# Reading a minibinder interface on a Rickettsia acetyltransferase

We start with a 64-residue minibinder that holds its target, an acetyltransferase from Rickettsia, with a helix and a strand. Every structure and effect we discuss comes from a computer prediction, and nothing is measured.

The target sequence: MLKHFEIGNYTNFSDVSGMVCELRNYYEQLDNQDIRVITEIKEFKKWIQALAQSFGFSDDVCDIYFNKLLKYIGDNKIFIPLAAYDRDKIIATDSIIFANNIAGFYNGSTLLEYRSRGISSSLYKSRFNILREIGVDKAVIQTSPMANGLAQKLGFKKYTNYKIYCQIKN

The starting binder: SEEDDRILRAAQELFFRSGGLEAELESEEEIEPNVTRYRWRAEDPEFGEVEIEIEAIRDDDDDN

Modelled complex:
Amino acid sequence: MLKHFEIGNYTNFSDVSGMVCELRNYYEQLDNQDIRVITEIKEFKKWIQALAQSFGFSDDVCDIYFNKLLKYIGDNKIFIPLAAYDRDKIIATDSIIFANNIAGFYNGSTLLEYRSRGISSSLYKSRFNILREIGVDKAVIQTSPMANGLAQKLGFKKYTNYKIYCQIKN
Amino acid sequence: SEEDDRILRAAQELFFRSGGLEAELESEEEIEPNVTRYRWRAEDPEFGEVEIEIEAIRDDDDDN
Repeated sequence: MLKHFEIGNYTNFSDVSGMVCELRNYYEQLDNQDIRVITEIKEFKKWIQALAQSFGFSDDVCDIYFNKLLKYIGDNKIFIPLAAYDRDKIIATDSIIFANNIAGFYNGSTLLEYRSRGISSSLYKSRFNILREIGVDKAVIQTSPMANGLAQKLGFKKYTNYKIYCQIKN
Repeated sequence: SEEDDRILRAAQELFFRSGGLEAELESEEEIEPNVTRYRWRAEDPEFGEVEIEIEAIRDDDDDN
């Protein structure tokens, strides 16, 4: 599971930047991208399938992820999945996850043929607008050092480096 | 600060939750004034029980 969240390869070591954005100083108008919050179980299954296609998840991993998050679909308090659509097709995904009055942005993917069209930027703007509507004023992400540039342009500032070591126990 | 510590812990919880990991904090230790070591126990759906150590390293001017 750790290797599926873009924190690096499956190794005993990853080095990622912790970045935070203060939302009270940031307003963005939404563009014309068709971005929807996933509130129905049928669409959440499609969202999982799109995410799995982008990351190469096995069916078992997909089932576990679906079942663990299914209980949050519809009430938008702990986990809010979003998707960009081309008509009825999900072409990009992301999510907001909450803990302790802080939001995190995760599960970003865009189908290869739809990349470089500003969809990722539009998904960030949609998540910022959701946070402002509900009164959450801080968002965090974990990025590779090479990906910090886009996050900085969107208003994220680095607050730490995380060095992550994972050990499987028998 | 207390707010900085809150962000550090919350971000780790968010990170685990994004992966479907159920994780519990086992320890938190200041190793140096700007380095805190966290140890987490988690259940990974593919690998079972894992121990995850995270060192959060903060510089004075927040550079790399």

The binder's first helix lies across the target's strands, with binder L14 among target I97, F98, A99, I102 and Y106. The binder's third strand pairs, backbone to backbone, with the target strand running from N161 to K169. Each trial makes one or more swaps in the current lead, the best binder so far, and is judged against it.

## 1. N64D

N64D leaves predicted affinity essentially unchanged. This is the binder's last residue, and neither the amide nor the acid makes steady contact with the target. The starting design remains the current lead.

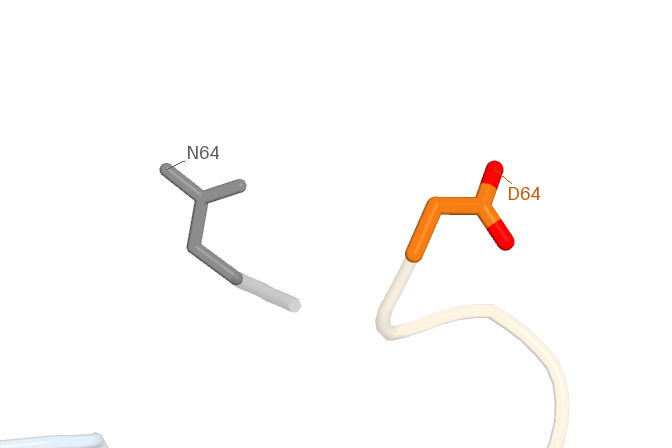
N64D, with the old binder laid onto the new pose and no target residue near enough to draw; close-ups show old side chains in gray, new ones in orange and target residues in blue. Here and below, any dashes link polar atoms that lie close in one sampled model; the text goes by what most predictions agree on, which may be fewer bonds.

## 2. E3I/L14F/A56N

With E3I/L14F/A56N, predicted affinity decreases. In the binder's helix, I3 still touches target K138 but loses the salt bridge, while F14 keeps leucine's neighbors and also reaches target A103, G104 and V140. On the strand, binder N56 adds a hydrogen bond to target T160. The lost charge pair or a crowded ring could outweigh these extra contacts, but we cannot separate the swaps.

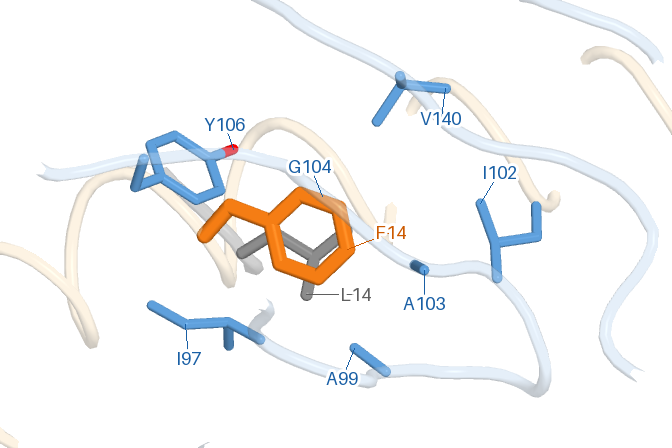
L14F among target I97, A99, I102, A103, G104, Y106 and V140.

## 3. L14R

L14R is expected to give a weaker binder. Arginine keeps leucine's contacts and adds a hydrogen bond to target Y106, while binder L8 and Q12 lose some of their hold around target Y159 and Y162. This pocket is largely nonpolar, and the new bond probably cannot repay the cost of placing a long, charged side chain there.

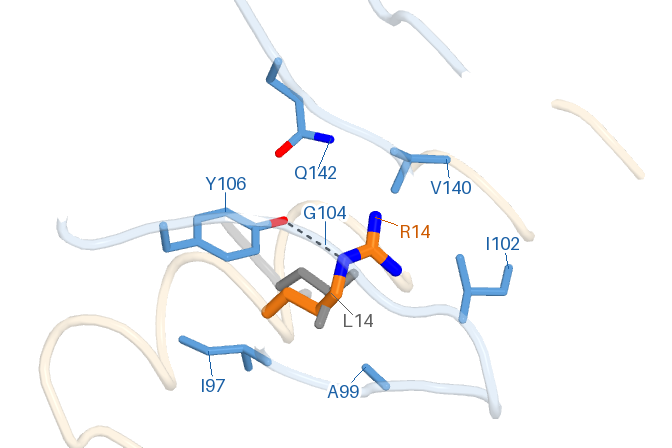
L14R with target I97, A99, I102, G104, Y106, V140 and Q142.

## 4. A11G

Predicted affinity increases with A11G. The binder's alanine rests against target V140; glycine gives that up and makes a backbone hydrogen bond to target Q142. Nearby, binder A10 now meets target I102, and binder L14 reaches target G104. Glycine usually costs a helix some stability, but here removing the methyl group may let the helix settle closer. This becomes the current lead.

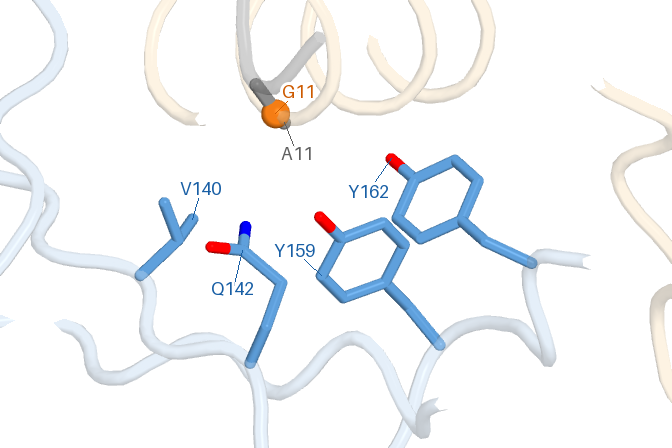
A11G beside target V140, Q142, Y159 and Y162.

## 5. E53L

E53L is predicted to be harmless, with no real gain. This binder strand position pairs with target Y165 through its backbone, which either residue can do. Leucine adds side-chain contact with that tyrosine, but the swap is not kept.

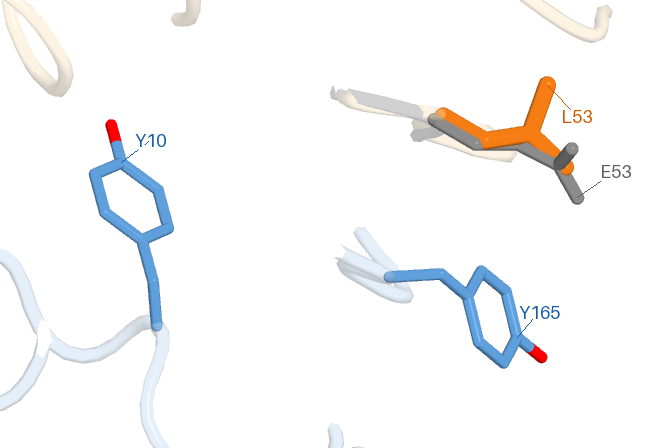
E53L near target Y10 and Y165.

## 6. L8E/E53L/E55F

The calculation favors L8E/E53L/E55F. In the helix, binder E8 trades leucine's packing on target Y159 and T160 for a hydrogen bond to T160, and stays against target Y162. On the strand, binder L53 and F55 preserve the backbone pairing, and the new phenyl ring lies against target Y165, a natural aromatic partner.

Since E53L does little alone, the gain likely comes from L8E, E55F or the combination. All three swaps join A11G in the current lead.

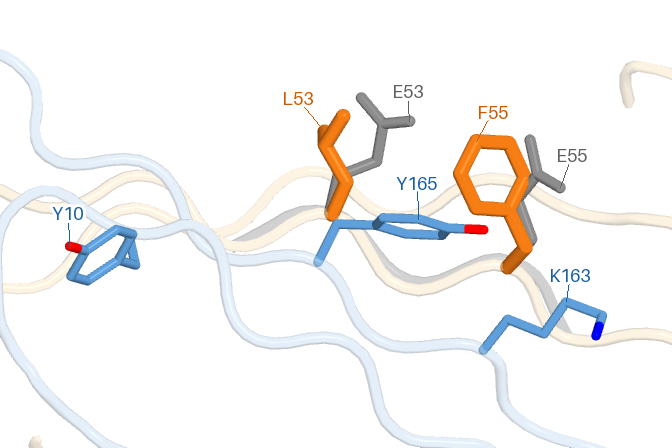
E55F and E53L with target Y10, K163 and Y165.

## 7. A10L/G11L/F55K

A10L/G11L/F55K is predicted to be very harmful. Binder L10 touches target I102, as alanine does. Binder L11 presses against target V140 and Y159 while retaining the backbone bond to target Q142, and binder K55 loses the ring's contact with target Y165. Bulk where glycine is favored seems a likely problem, though the missing ring may matter too. The current lead stays.

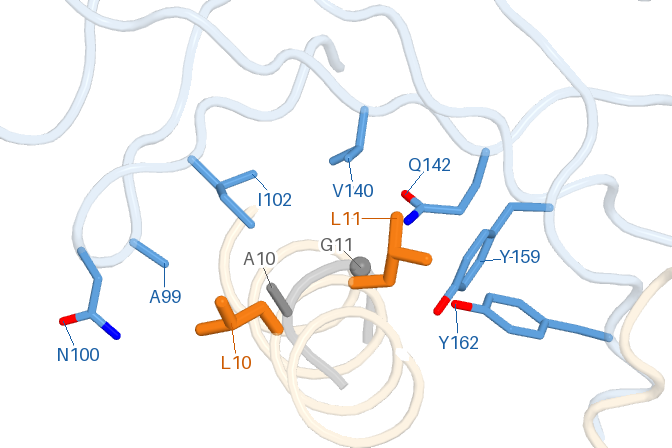
G11L and A10L with target A99, N100, I102, V140, Q142, Y159 and Y162.

## 8. E13R/G20A/F47L

The calculation is indifferent to E13R/G20A/F47L. In the helix, binder R13 exchanges a hydrogen bond to target N100 for contact with target A99. In the following loop, binder A20 leans on target Y65 and K68 in place of glycine's backbone bond to K68. On the strand, binder L47 still meets target I168 but loses a backbone bond to target N170. These exchanges may be minor or may cancel, and none is kept.

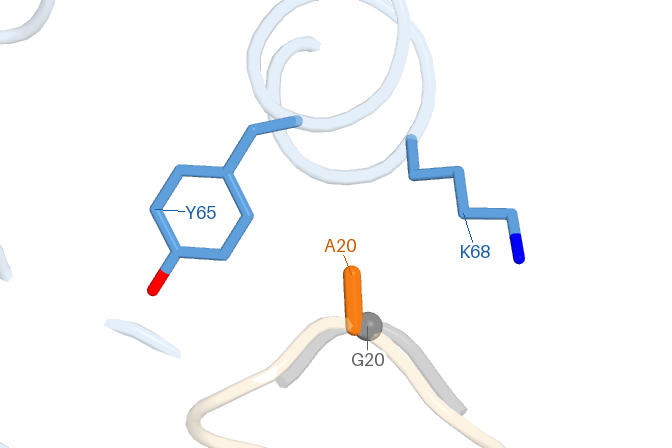
G20A beside target Y65 and K68.

## 9. Q12M/E22M/V50Y

Predicted affinity holds steady with Q12M/E22M/V50Y. Binder M12 lies against target Y162 just as glutamine does, and loop position 22 goes from grazing target Y72 to no steady contact. On the strand, binder Y50 gains contact with target I168 while binder F47 loses it, so one ring may simply stand in for another. We keep the current lead.

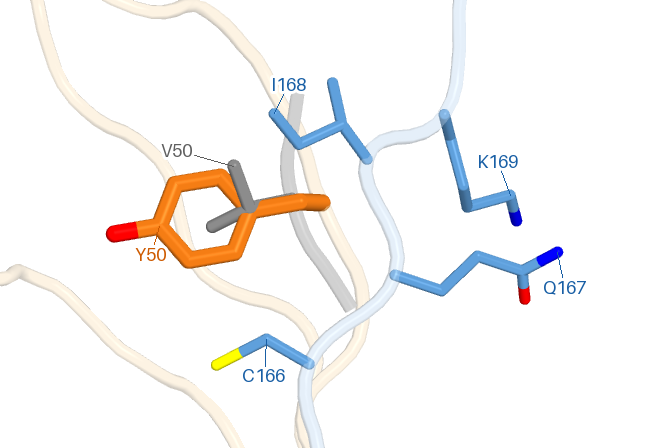
V50Y with target C166, Q167, I168 and K169.

## 10. E43T/I54E/F55M

E43T/I54E/F55M sharply decreases predicted affinity. Binder position 43, on the second strand, loses only a glancing contact with target K68. Binder E54 puts an acid where isoleucine sits against target Y162 and I164, and binder M55 touches target F5 instead of Y165. A charge against that nonpolar surface is a plausible cause, as is losing the aromatic pair, but neither is isolated.

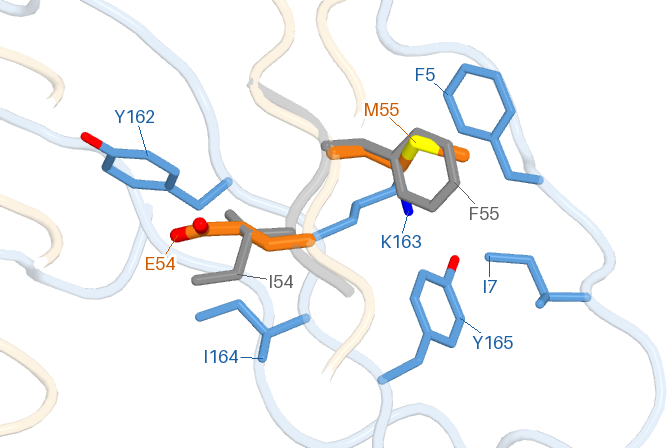
F55M and I54E with target F5, I7, Y162, K163, I164 and Y165.

## 11. G11A/L53E/F55E

G11A/L53E/F55E is expected to make a much weaker binder. These reversals leave only L8E from the accepted swaps. Binder A11 loses the backbone bond to target Q142, and binder E55 loses the contact with target Y165, although binder E53 now touches that ring. Even binder E8 gives up its hydrogen bond to target T160. Apparently L8E cannot sustain the predicted gains by itself.

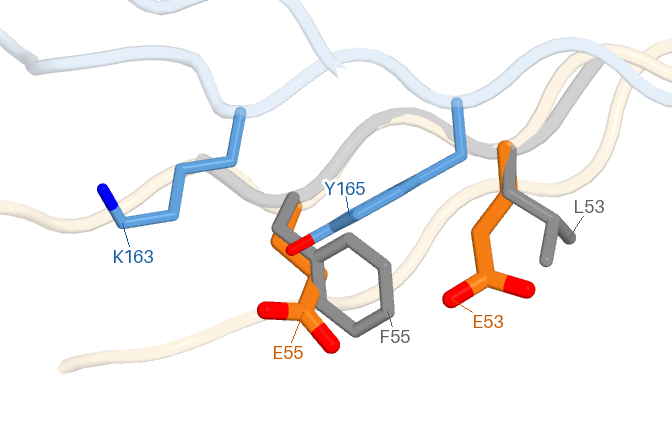
F55E and L53E beside target K163 and Y165.

## 12. R6Q/I7M/D59E

R6Q/I7M/D59E is disfavored by the calculation. In the helix, binder Q6 loses arginine's hydrogen bond to the backbone of target N100. Binder M7 keeps target V20 and Y159 but lets go of I102 and K138. In the tail, binder E59 retains the salt bridge to target K158 but not the hydrogen bond to target N161. Each swap sheds something, so we cannot assign the loss to one.

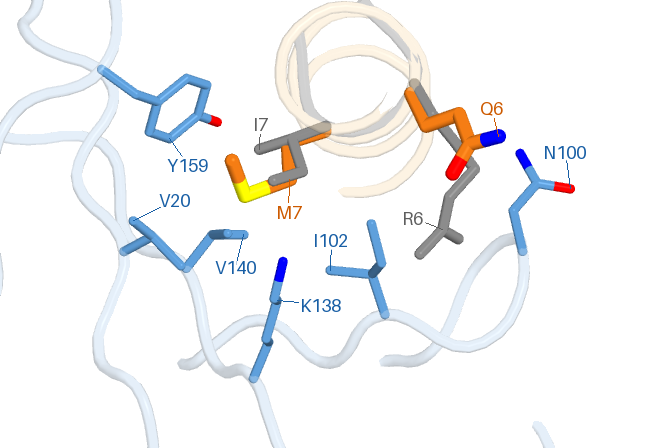
I7M and R6Q with target V20, N100, I102, K138, V140 and Y159.

## 13. A10L/L14E/R17H

We see a large decrease in predicted affinity with the helix swaps A10L/L14E/R17H. Binder L10 adds contact with target N100. Binder E14 hydrogen-bonds to the backbone of target A99 and G104 but leaves I97 and F98. Binder H17 touches target A99, losing arginine's contact with target I97 and its bond to the F98 backbone.

Burying an acid at position 14 is the natural suspect, given the arginine result there, although the other swaps may contribute. The current lead is unchanged.

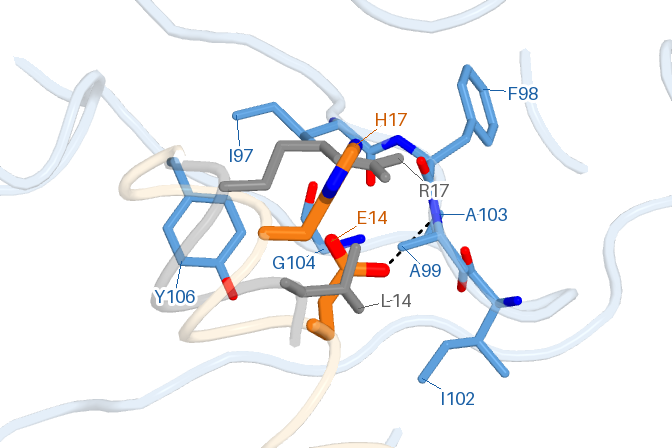
L14E and R17H with target I97, F98, A99, I102, A103, G104 and Y106.

## 14. E49N

E49N makes no appreciable difference to predicted affinity. The binder's strand loses a side-chain contact with target K169 but keeps its backbone pairing there, which seems to be what this position provides. The swap is set aside.

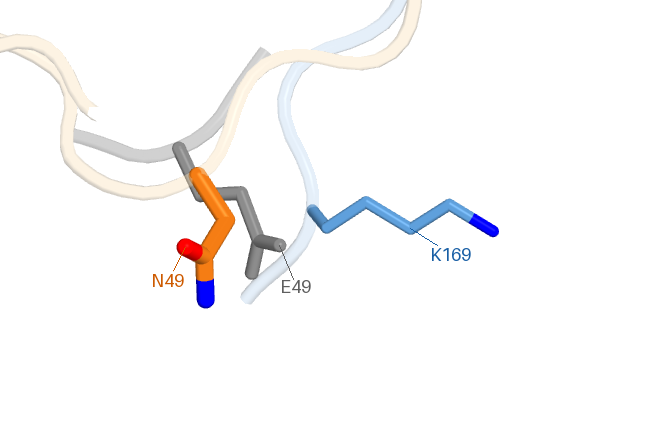
E49N beside target K169.

## 15. I7L

I7L is predicted to be harmless, though not helpful, and is not kept. Leucine preserves the helix's packing on target V20, I102 and Y159, drops target K138 and adds a backbone bond to Y159. Binder G11 also loses its bond to target Q142, which suggests that glycine's advantage owes more to its size than to that bond.

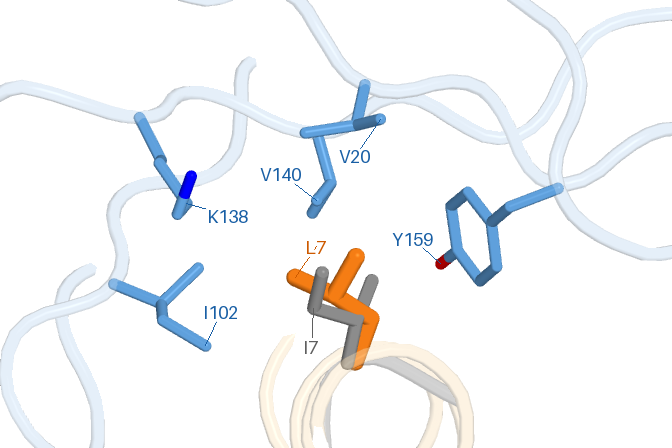
I7L among target V20, I102, K138, V140 and Y159.

## 16. R6E

With R6E, we expect a binder of about the same strength, so the current lead stays. Glutamate loses the hydrogen bond to the backbone of target N100 and only brushes target I102. If that bond is dispensable, the decrease in trial 12 more likely involves I7M or D59E than R6Q.

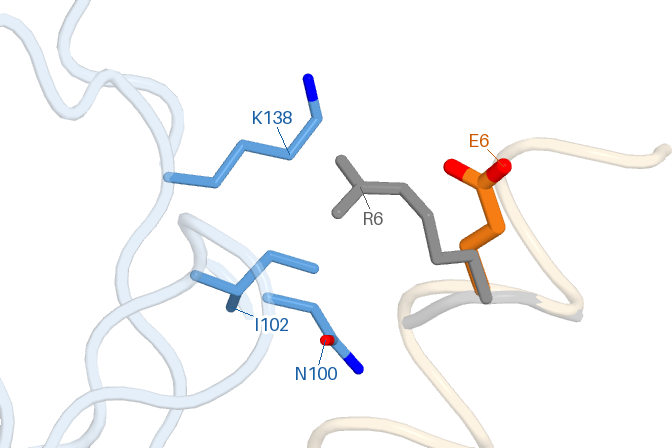
R6E near target N100, I102 and K138.

## 17. S18A

Predicted affinity is unmoved by S18A. Near the end of the binder's helix, alanine keeps both the backbone bond to target Y65 and the contact with target Y106. The serine hydroxyl appears unnecessary, but removing it gains nothing, so serine stays.

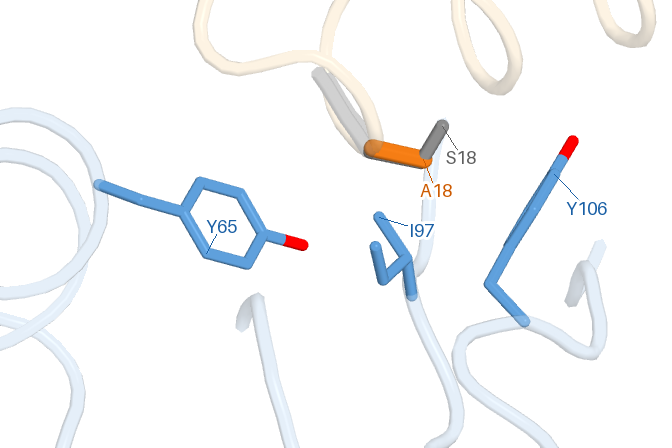
S18A with target Y65, I97 and Y106.

## 18. G19F

G19F is neither favored nor disfavored by the calculation. At the tip of the binder's helix, phenylalanine rests on target Y65, which glycine hardly reaches, while binder L14 loses contact with target G104. The contacts do not tell us why the added ring brings no benefit, and it is not kept.

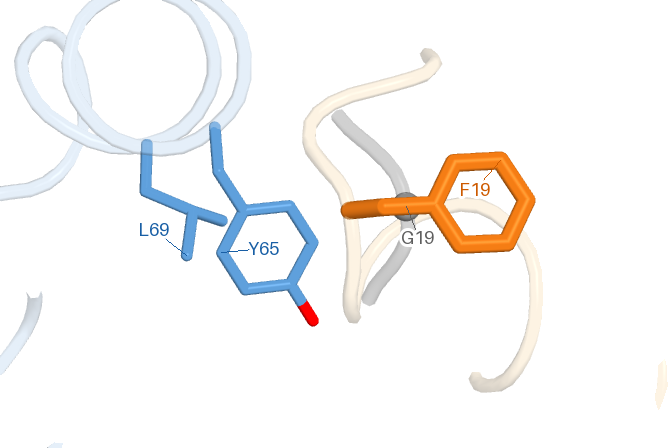
G19F beside target Y65 and L69.

## The final design and what this target wants

The best design overall is the one from trial 6, carrying L8E/A11G/E53L/E55F. It is expected to be a much stronger binder than the start, and its interface is predicted with confidence.

The final binder: SEEDDRIERAGQELFFRSGGLEAELESEEEIEPNVTRYRWRAEDPEFGEVEILIFAIRDDDDDN

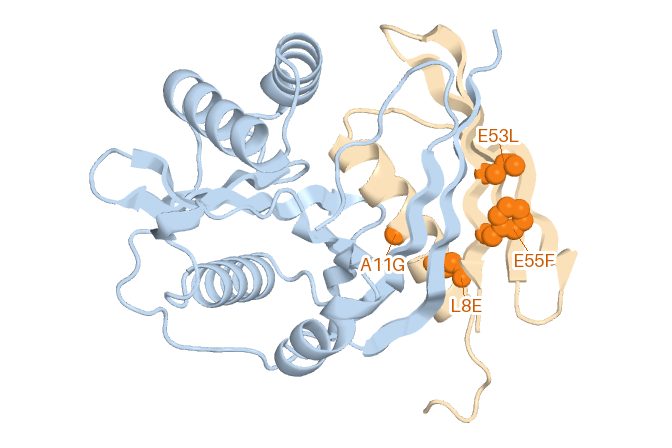
The whole final complex, with the target in pale blue, the binder in pale orange and the side chains that differ from the start as orange spheres.

The predictions favor a helix that lies close to the target's strands. They prefer glycine at binder position 11, opposite target V140 and Q142, and leucine at binder position 14, in the pocket lined by target I97, I102 and Y106. At binder position 7, either isoleucine or leucine suits target V20, I102 and Y159.

They also favor a strand paired with target N161 to K169, with nonpolar I54 of the binder against target Y162 and I164. The preferred combination places binder F55 on target Y165, with L53 beside it and binder E8 bonded to target T160, although the individual shares remain uncertain. Binder positions 6, 18, 19, 49 and 64 each tolerate the single swap tried.

The predictions argue against a side chain at binder position 11 and a charge at position 14. On evidence from combined swaps only, they also discourage a ring at 14, an acid at 54 and removal of the ring at 55. Extra contacts alone do not reliably raise predicted affinity; what seems to count is a side chain whose size and polarity suit its site.